# Binding a two-helix site on a Rothia DUF559 protein: lecture notes

The target is a DUF559 domain-containing protein from the bacterium Rothia, and the sequence used may be only one domain of it. The binder is an antibody Fv, a heavy variable domain (H:) paired with a light one (L:).

Target sequence: MQTGRNCRKVRNAATHISPLTESAGESYTRLLLDELALDYQEQVSLYIDGYHYRVDFMLKKYSTIIEFDGRLKRTDYGASDEVIERERYREKALQNAGWRVFRVNWDLVVRRPEECKTQLLRFLGYRHPH

Starting binder: VH: EVQLVESGGGLIQPGGSLRLSCAASGLTFSTSMMSWVRQAPGKGLEWVSVILVDGKAYYADSVKGRFTISRDNSKNTLYLQMNSLRAEDTAVYYCARFRGYFDSWGQGTLVTVSS VL: DIQMTQSPSSLSASVGDRVTITCQASQDVDDMLNWYQQKPGKAPKLLIYDANKLQTGVPSRFSGSGSGTDFTFTISSLQPEDIATYYCQQGISAPLTFGQGTRLEIK

A model of the two together, with the target as the first chain:
């Protein structure tokens, strides 16, 4: 098992982690959850096997985390492989701890929100209203 | 069909203020990110500001502290309050819907800042 | 800020020609690169979004390609109504910067 202590530096690929894009994704996701009247928490800290993880949205009632499927943060030392590997371990840790992960992307949540609602409700086990 | 109609442009002296309006129809305004983009005469396009669905706003450095973007979802209207106007603010101001791209545009309103 | 540089700044071509315009971003914009057409006295019109996706109602002679920092816009067979200025624009980061534009004329 690798630890996060092996990193020398994180190269910031700012174009992959834009404050605007993150803010837009979060605000649309929040709006979607509010319109569905779902209970959620934002920016939740989880501690799994001694590691700290922060998740964007958590629907405790459904053991579900909602992740914005955005760009990975790049590192200065070609450590995009390190970033990718760390994201894989994070996802495995969340799943092994019993969390389901629902992923939304920009196109779905910003451009097709009604479809996004339908997919989320199906993921959570709801019958789609007719 | 989306329609965006800007108004409020005109001639103003440096240091003055104007408020632009953009009336929107044919879209769900409350779930649309909205933007102002300007074009000085004979020049290219310059992004000015964007407002998100939760009201958070971003500005070009050239207008920060002088311009304020806002929205009134009950009236399907986007605003741009422009204070401390300068000659370099002279442009046609376009209202546009932002979805990672600007897919709907108004026809623009001209703001001229001149002595 | 992400600088967007278009080449060429102006271009003359004949009806039926293949026209190519390039756009370079100073930083990686992934595929969030868009192309607009602006005819004199008119508002811009979106043609291509996310590098290579054709907007609804846009003729198929228009296309785009590229990712990261290097992007290409192509008109496969130039038509008289394609006289316009063309802009690229990155949609990933504020400020949402445009290229300086490419003026296209018919010979």

Binder residues carry the prefix H: or L:, residues without a prefix are the target's, and numbering runs sequentially along each chain. The structures and the verdicts on binding were all computed; nothing here was measured in an experiment.

The site is built mainly from two helical stretches. One supplies P19, L20, S23, A24, S27, Y28, R30 and L31, a surface of small, greasy and polar residues with a positive charge at R30. The other supplies W106, D107, V110 and R111. A loop carrying R71 and L72 lies in the same site. In the starting model, the heavy chain covered most of the first helix, while H:CDR3 and the light chain met R111 and R71.

Each round tested one or two mutations on the parent sequence, meaning the best design so far. Try to guess each outcome from the mutation before reading on.

## Round 1: H:T31G/H:G100E

If I had to sum up H:T31G/H:G100E in a word, it would be worse, and by a large predicted margin. The parent sequence stayed as it was.

H:T31 sits in CDR-H1, where its backbone hydrogen-bonded to Y28 and its side chain lay against L31. H:G100, in CDR-H3, made only slight contact with W106 and R111. In the new model, neither replacement could be placed with confidence. Glycine has no side chain with which to cover L31, which may have contributed, but the round cannot separate the two mutations.

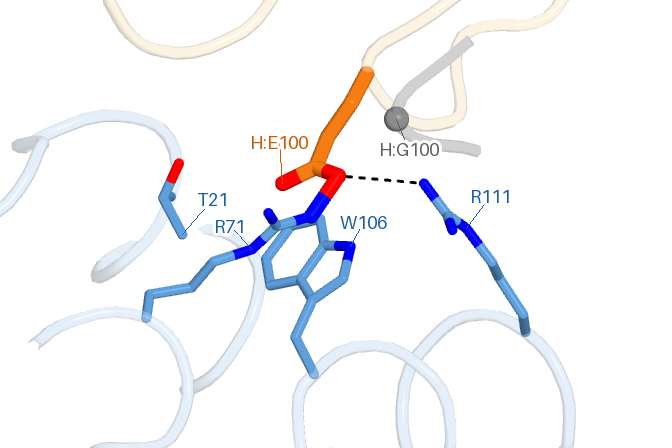
Close-up of H:G100E, with the old side chain in gray, the new one in orange and the target's T21, R71, W106 and R111 in blue. Dashes in these pictures mark polar contacts in a single prediction; the discussion ignores those that don't recur across predictions.

## Round 2: H:Y58F/H:R99K

In comparison to the parent sequence, the binder carrying H:Y58F/H:R99K showed a predicted gain in affinity for the target. It became the new parent sequence.

H:Y58, in CDR-H2, packed on L20 and hydrogen-bonded to S23. F58 gave up that hydrogen bond and packed on P19, L20 and S23 instead. H:R99, in CDR-H3, had touched R111 through both its backbone and its side chain; K99 kept only the hydrogen bond from its own backbone. A purely nonpolar ring probably suits P19 and L20, though the gain belongs to the pair and neither mutation can claim it.

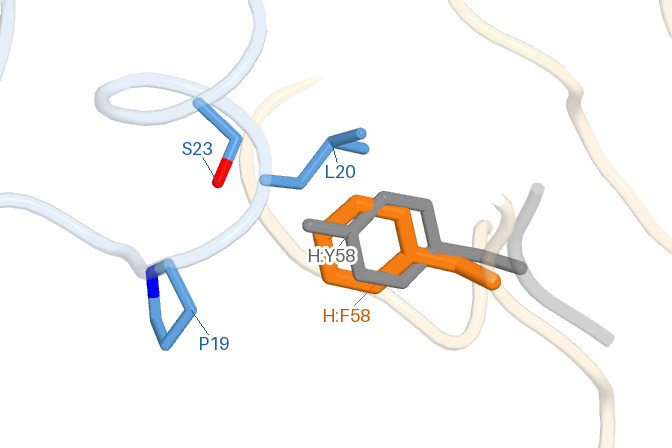
Close-up of H:Y58F against the target's P19, L20 and S23.

## Round 3: H:M33F/H:V53W

With H:M33F/H:V53W in the binder, the complex with the target was predicted to be less stable. Both mutations were dropped.

H:M33, in CDR-H1, packed on A24, Y28 and W106. F33 kept the first two, added S27 and lost W106. H:V53, in CDR-H2, packed on S27, Y28 and L31, and W53 touched the same three. The binder as a whole shifted, however. H:T31 lost its contacts with Y28 and L31, while L:D31 formed a new salt bridge with R111. Two bulkier aromatic side chains may simply have needed more room than the old arrangement allowed.

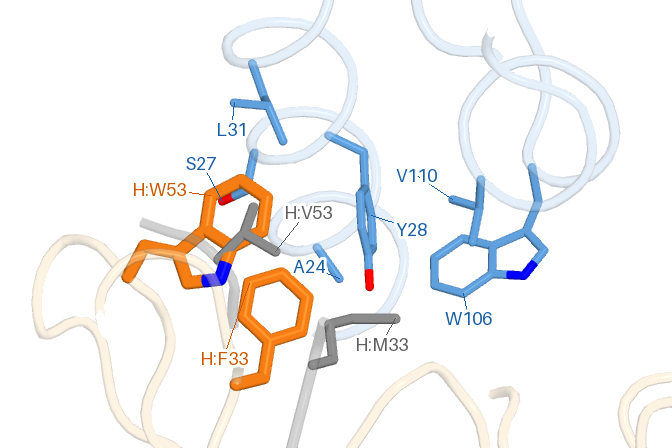
Close-up of H:M33F and H:V53W with the target's A24, S27, Y28, L31, W106 and V110.

## Round 4: H:G100A

Put simply, H:G100A was predicted to make this binder stick to the target less tightly. The parent sequence kept its glycine.

This is the smallest change possible at this CDR-H3 position, a single methyl group. G100 had only brushed W106 and R111, whereas A100 packed properly on W106. Elsewhere, L:I92 lost its contact with L72. The contacts alone do not account for the result: a local gain came with a worse prediction overall.

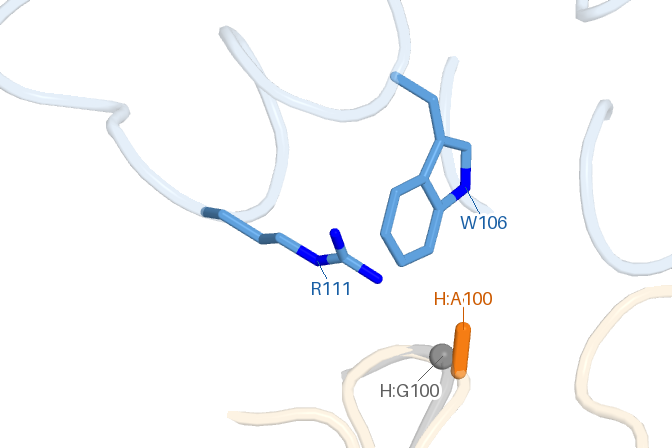
Close-up of H:G100A beside the target's W106 and R111.

## Round 5: H:L52Q

If I had to sum up H:L52Q in a word, it would be worse, again with a large predicted drop. L52 stayed in the parent sequence.

H:L52, in CDR-H2, packed on S23 and A24. On paper Q52 did more, packing on L20, S23 and A24 and hydrogen-bonding to S23 and to the backbone of L20. Nearby, H:V53 lost L31, and H:D54 exchanged packing on S27 for a hydrogen bond. One plausible reason for the drop is the cost of burying a polar amide beside nonpolar L20 and A24. The lesson is that a longer list of contacts need not mean a better predicted binder.

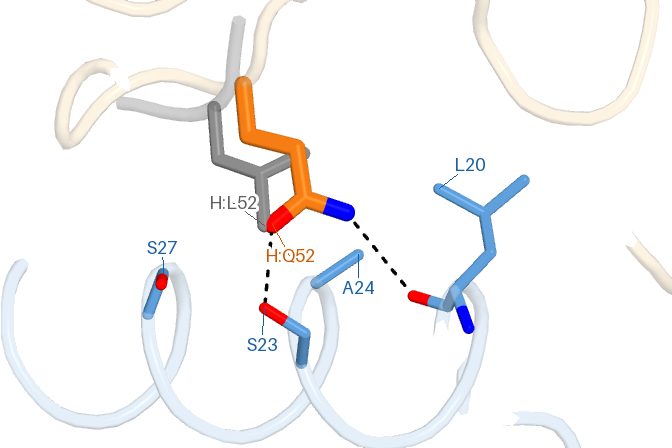
Close-up of H:L52Q with the target's L20, S23, A24 and S27.

## Round 6: H:L52Y/H:G100A

In comparison to the parent sequence, the binder carrying H:L52Y/H:G100A showed a large predicted loss of affinity for the target. Neither mutation was kept.

Here the model placed the binder on a different part of the target. Y52 packed on S63, G98 and R100 and hydrogen-bonded to the backbone of G98, while A100 packed on K60. The original contacts of L52 with S23 and A24 were gone. Tyrosine is larger than leucine and may not have fitted the old position, but that is a guess. H:G100A had already looked unfavorable alone, so the loss cannot be pinned on Y52.

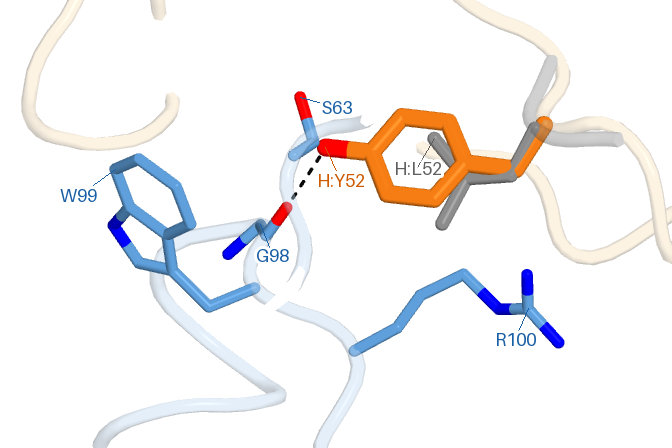
Close-up of H:L52Y, with the old binder laid onto the new pose, and the target's S63, G98, W99 and R100.

## Round 7: H:F98Y/H:K99Q

With H:F98Y/H:K99Q in the binder, the complex with the target was predicted to be less stable. The parent sequence was unchanged.

Both residues are in CDR-H3. F98 packed on L20, and Y98 hardly reached it. Position 99 kept its hydrogen bond to R111, as might be expected of a bond made by the backbone. H:V50 gained contact with L20, but L:M32 lost W106. The added hydroxyl may have made Y98 a poorer partner for nonpolar L20, although the role of K99Q remains unresolved.

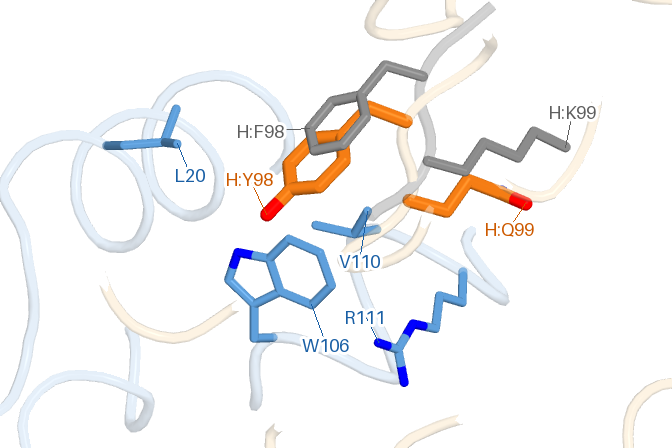
Close-up of H:K99Q and H:F98Y with the target's L20, W106, V110 and R111.

## Round 8: H:G100Q

Put simply, H:G100Q was predicted to make this binder stick to the target less tightly. G100 remained in place.

Q100 found partners that glycine lacked: it hydrogen-bonded to T21 and packed on W106. At the same time, H:M33 and L:M32 both lost their packing on W106. The bulkier side chain may have crowded out the two methionines, trading an established nonpolar contact for a polar newcomer.

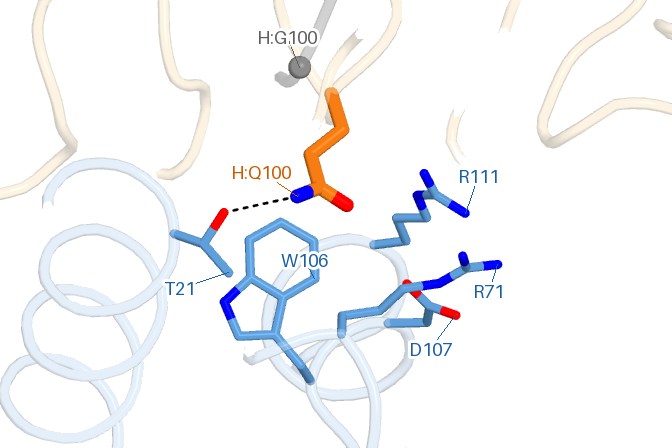
Close-up of H:G100Q with the target's T21, R71, W106, D107 and R111.

## Round 9: H:F58R

If I had to sum up H:F58R in a word, it would be worse, by a large predicted margin. F58 was retained.

F58 had been lying across P19, L20 and S23. The model could not settle R58 into any confident position, so that coverage was lost. Arginine is charged and flexible, and neither P19 nor L20 offers anything to pair with its charge, which is a likely reason for the drop.

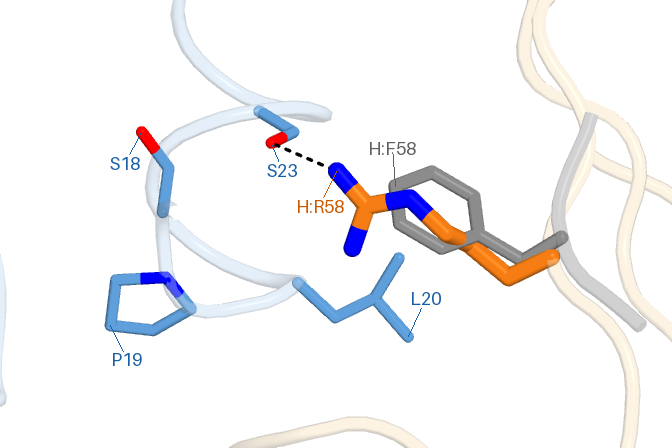
Close-up of H:F58R with the target's S18, P19, L20 and S23.

## Round 10: H:D54S

In comparison to the parent sequence, the binder carrying H:D54S showed a large predicted loss of affinity for the target. The aspartate stayed.

H:D54, in CDR-H2, packed on S27 and formed a salt bridge with R30. S54 has no charge to offer R30, and it made only passing contact with S27. The light chain suffered too: L:D31 and L:D50 lost their salt bridges with R71, and L:M32 lost its packing there. Loss of the negative charge facing R30 is the simplest explanation, though it does not show why the distant light-chain contacts went as well.

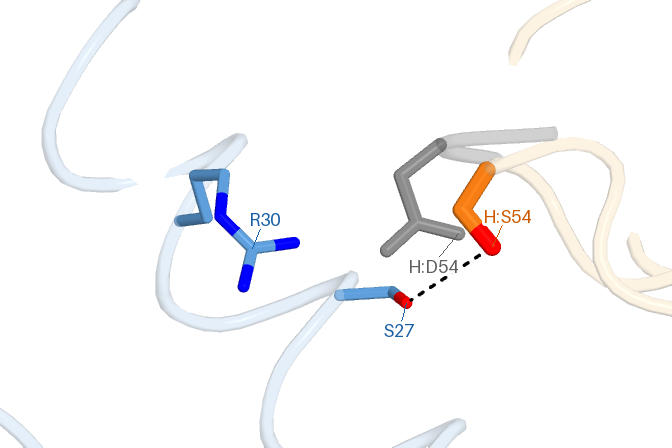
Close-up of H:D54S with the target's S27 and R30.

## Round 11: H:Y101E

With H:Y101E in the binder, the complex with the target was predicted to be more stable. This mutation was carried forward into a new parent sequence.

H:Y101, near the end of CDR-H3, had packed on R111. E101 formed a salt bridge with it instead. Around it, H:K99 gained a backbone hydrogen bond to W106 and packing on V110, and L:Y49 came to rest on R111, while H:V53 lost L31. Placing a negative charge against a positive one probably explains much of the gain.

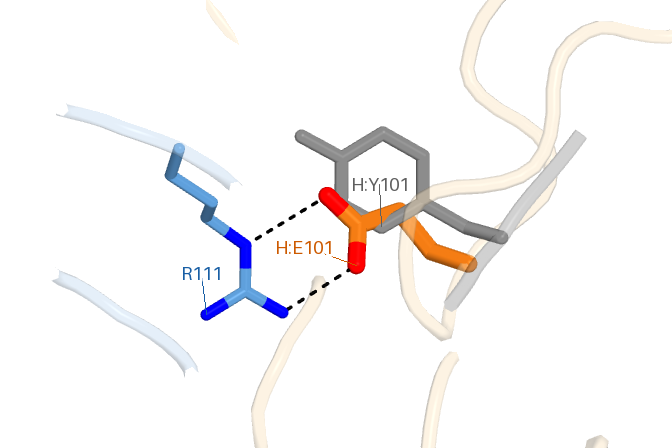
Close-up of H:Y101E with the target's R111.

## Round 12: H:L52F/L:D50I

Put simply, H:L52F/L:D50I was predicted to make this binder stick to the target much less tightly. Both were discarded.

F52 covered more of the first helix than L52 had, touching L20, S23, A24 and S27. L:D50, in CDR-L2, had formed salt bridges with R71 and R111, despite sitting near the like charge of D107. I50 could only pack on R111. H:F58 also lost P19, and H:F98 lost L20. Giving up a negative charge between two arginines is a likely cost, but the larger ring at position 52 may have contributed as well.

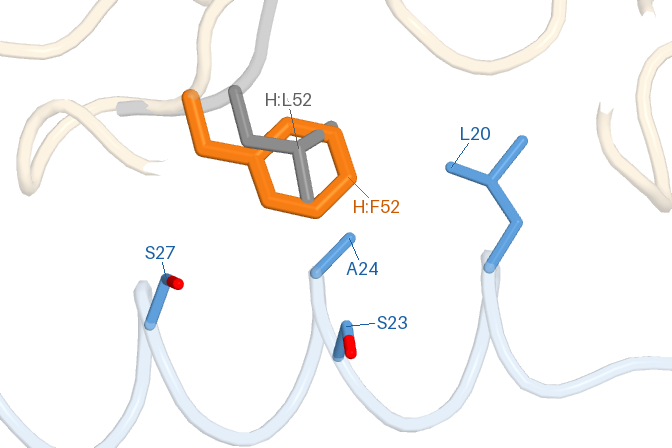
Close-up of H:L52F with the target's L20, S23, A24 and S27.

## Round 13: H:F98L

If I had to sum up H:F98L in a word, it would be worse, with a large predicted drop. F98 stayed.

Leucine is nonpolar like phenylalanine, but L98 held no steady contact with the target, so the packing on L20 disappeared. H:V50 picked up L20, yet H:K99 lost V110 and L:M32 lost W106. The smaller side chain, lacking an aromatic ring, probably could not fill the role of F98.

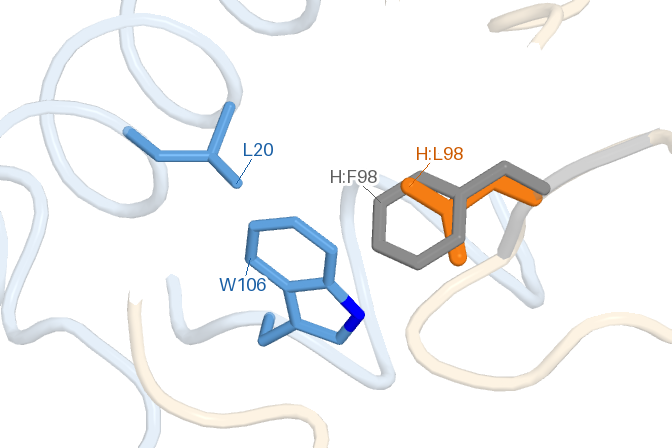
Close-up of H:F98L with the target's L20 and W106.

## Round 14: L:D50K/L:A94L

In comparison to the parent sequence, the binder carrying L:D50K/L:A94L showed a predicted loss of affinity for the target. The parent sequence was left alone.

K50 reversed the charge in CDR-L2. It formed a salt bridge with D107, but the two that D50 had made with R71 and R111 were lost. L:A94, in CDR-L3, packed on L20, and so did L94. L:D31 and L:M32 also let go of R71. A positive charge near two arginines is probably unfavorable, though A94L was never tested separately.

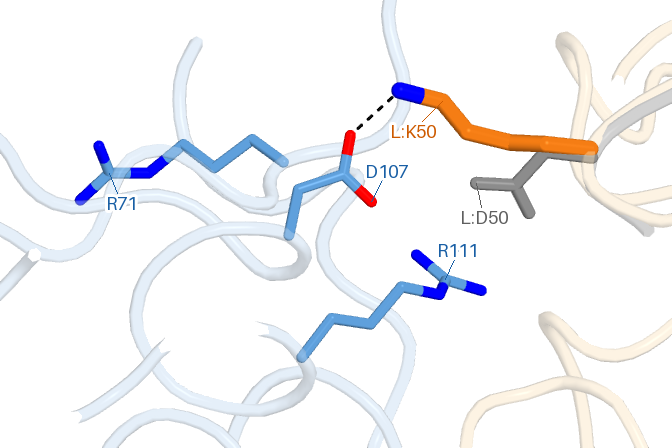
Close-up of L:D50K with the target's R71, D107 and R111.

## The best design

The best design was the one reached in round 11, carrying H:Y58F, H:R99K and H:Y101E. It was predicted to bind far better than the starting binder, and its modelled interface is held with moderate confidence.

Best binder: VH: EVQLVESGGGLIQPGGSLRLSCAASGLTFSTSMMSWVRQAPGKGLEWVSVILVDGKAFYADSVKGRFTISRDNSKNTLYLQMNSLRAEDTAVYYCARFKGEFDSWGQGTLVTVSS VL: DIQMTQSPSSLSASVGDRVTITCQASQDVDDMLNWYQQKPGKAPKLLIYDANKLQTGVPSRFSGSGSGTDFTFTISSLQPEDIATYYCQQGISAPLTFGQGTRLEIK

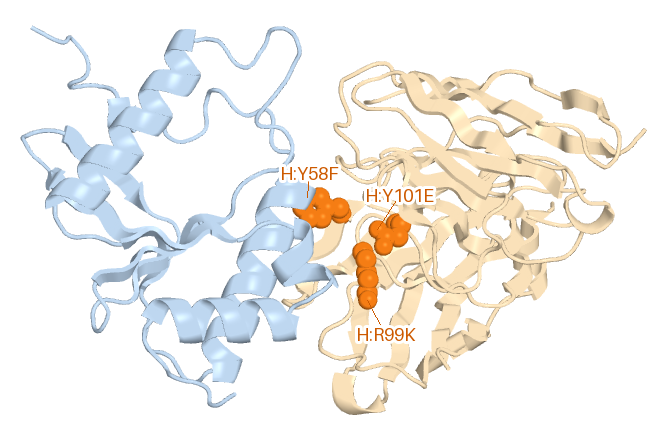
The whole final complex, with the target in pale blue, the binder in pale orange and the side chains that differ from the start as orange spheres.

## What this target wants from a binder

The predictions favor a nonpolar patch on the first helix, framed by negative charges that answer the target's arginines. At H:58 they favor phenylalanine over arginine, set against P19 and L20; its advantage over tyrosine was seen only alongside H:R99K. At H:98, phenylalanine is also preferred. Leucine lost the contact with L20, and tyrosine weakened it in a paired test. H:L52 is best left alone: glutamine was clearly unfavorable, while tyrosine and phenylalanine failed only in company.

Aspartate at H:54 suits R30, and glutamate at H:101 suits R111. Aspartate at L:50 appears to serve R71 and R111 together, although both of its replacements were tested with a second mutation. Glycine is the safest choice at H:100, where alanine and glutamine each lowered the prediction even as they gained contacts.

What to avoid, then, is a charged side chain against P19 and L20, the loss of negative charge near the arginines, and extra bulk at H:100. New contacts deserve credit only after checking what the rest of the interface gave up to make them.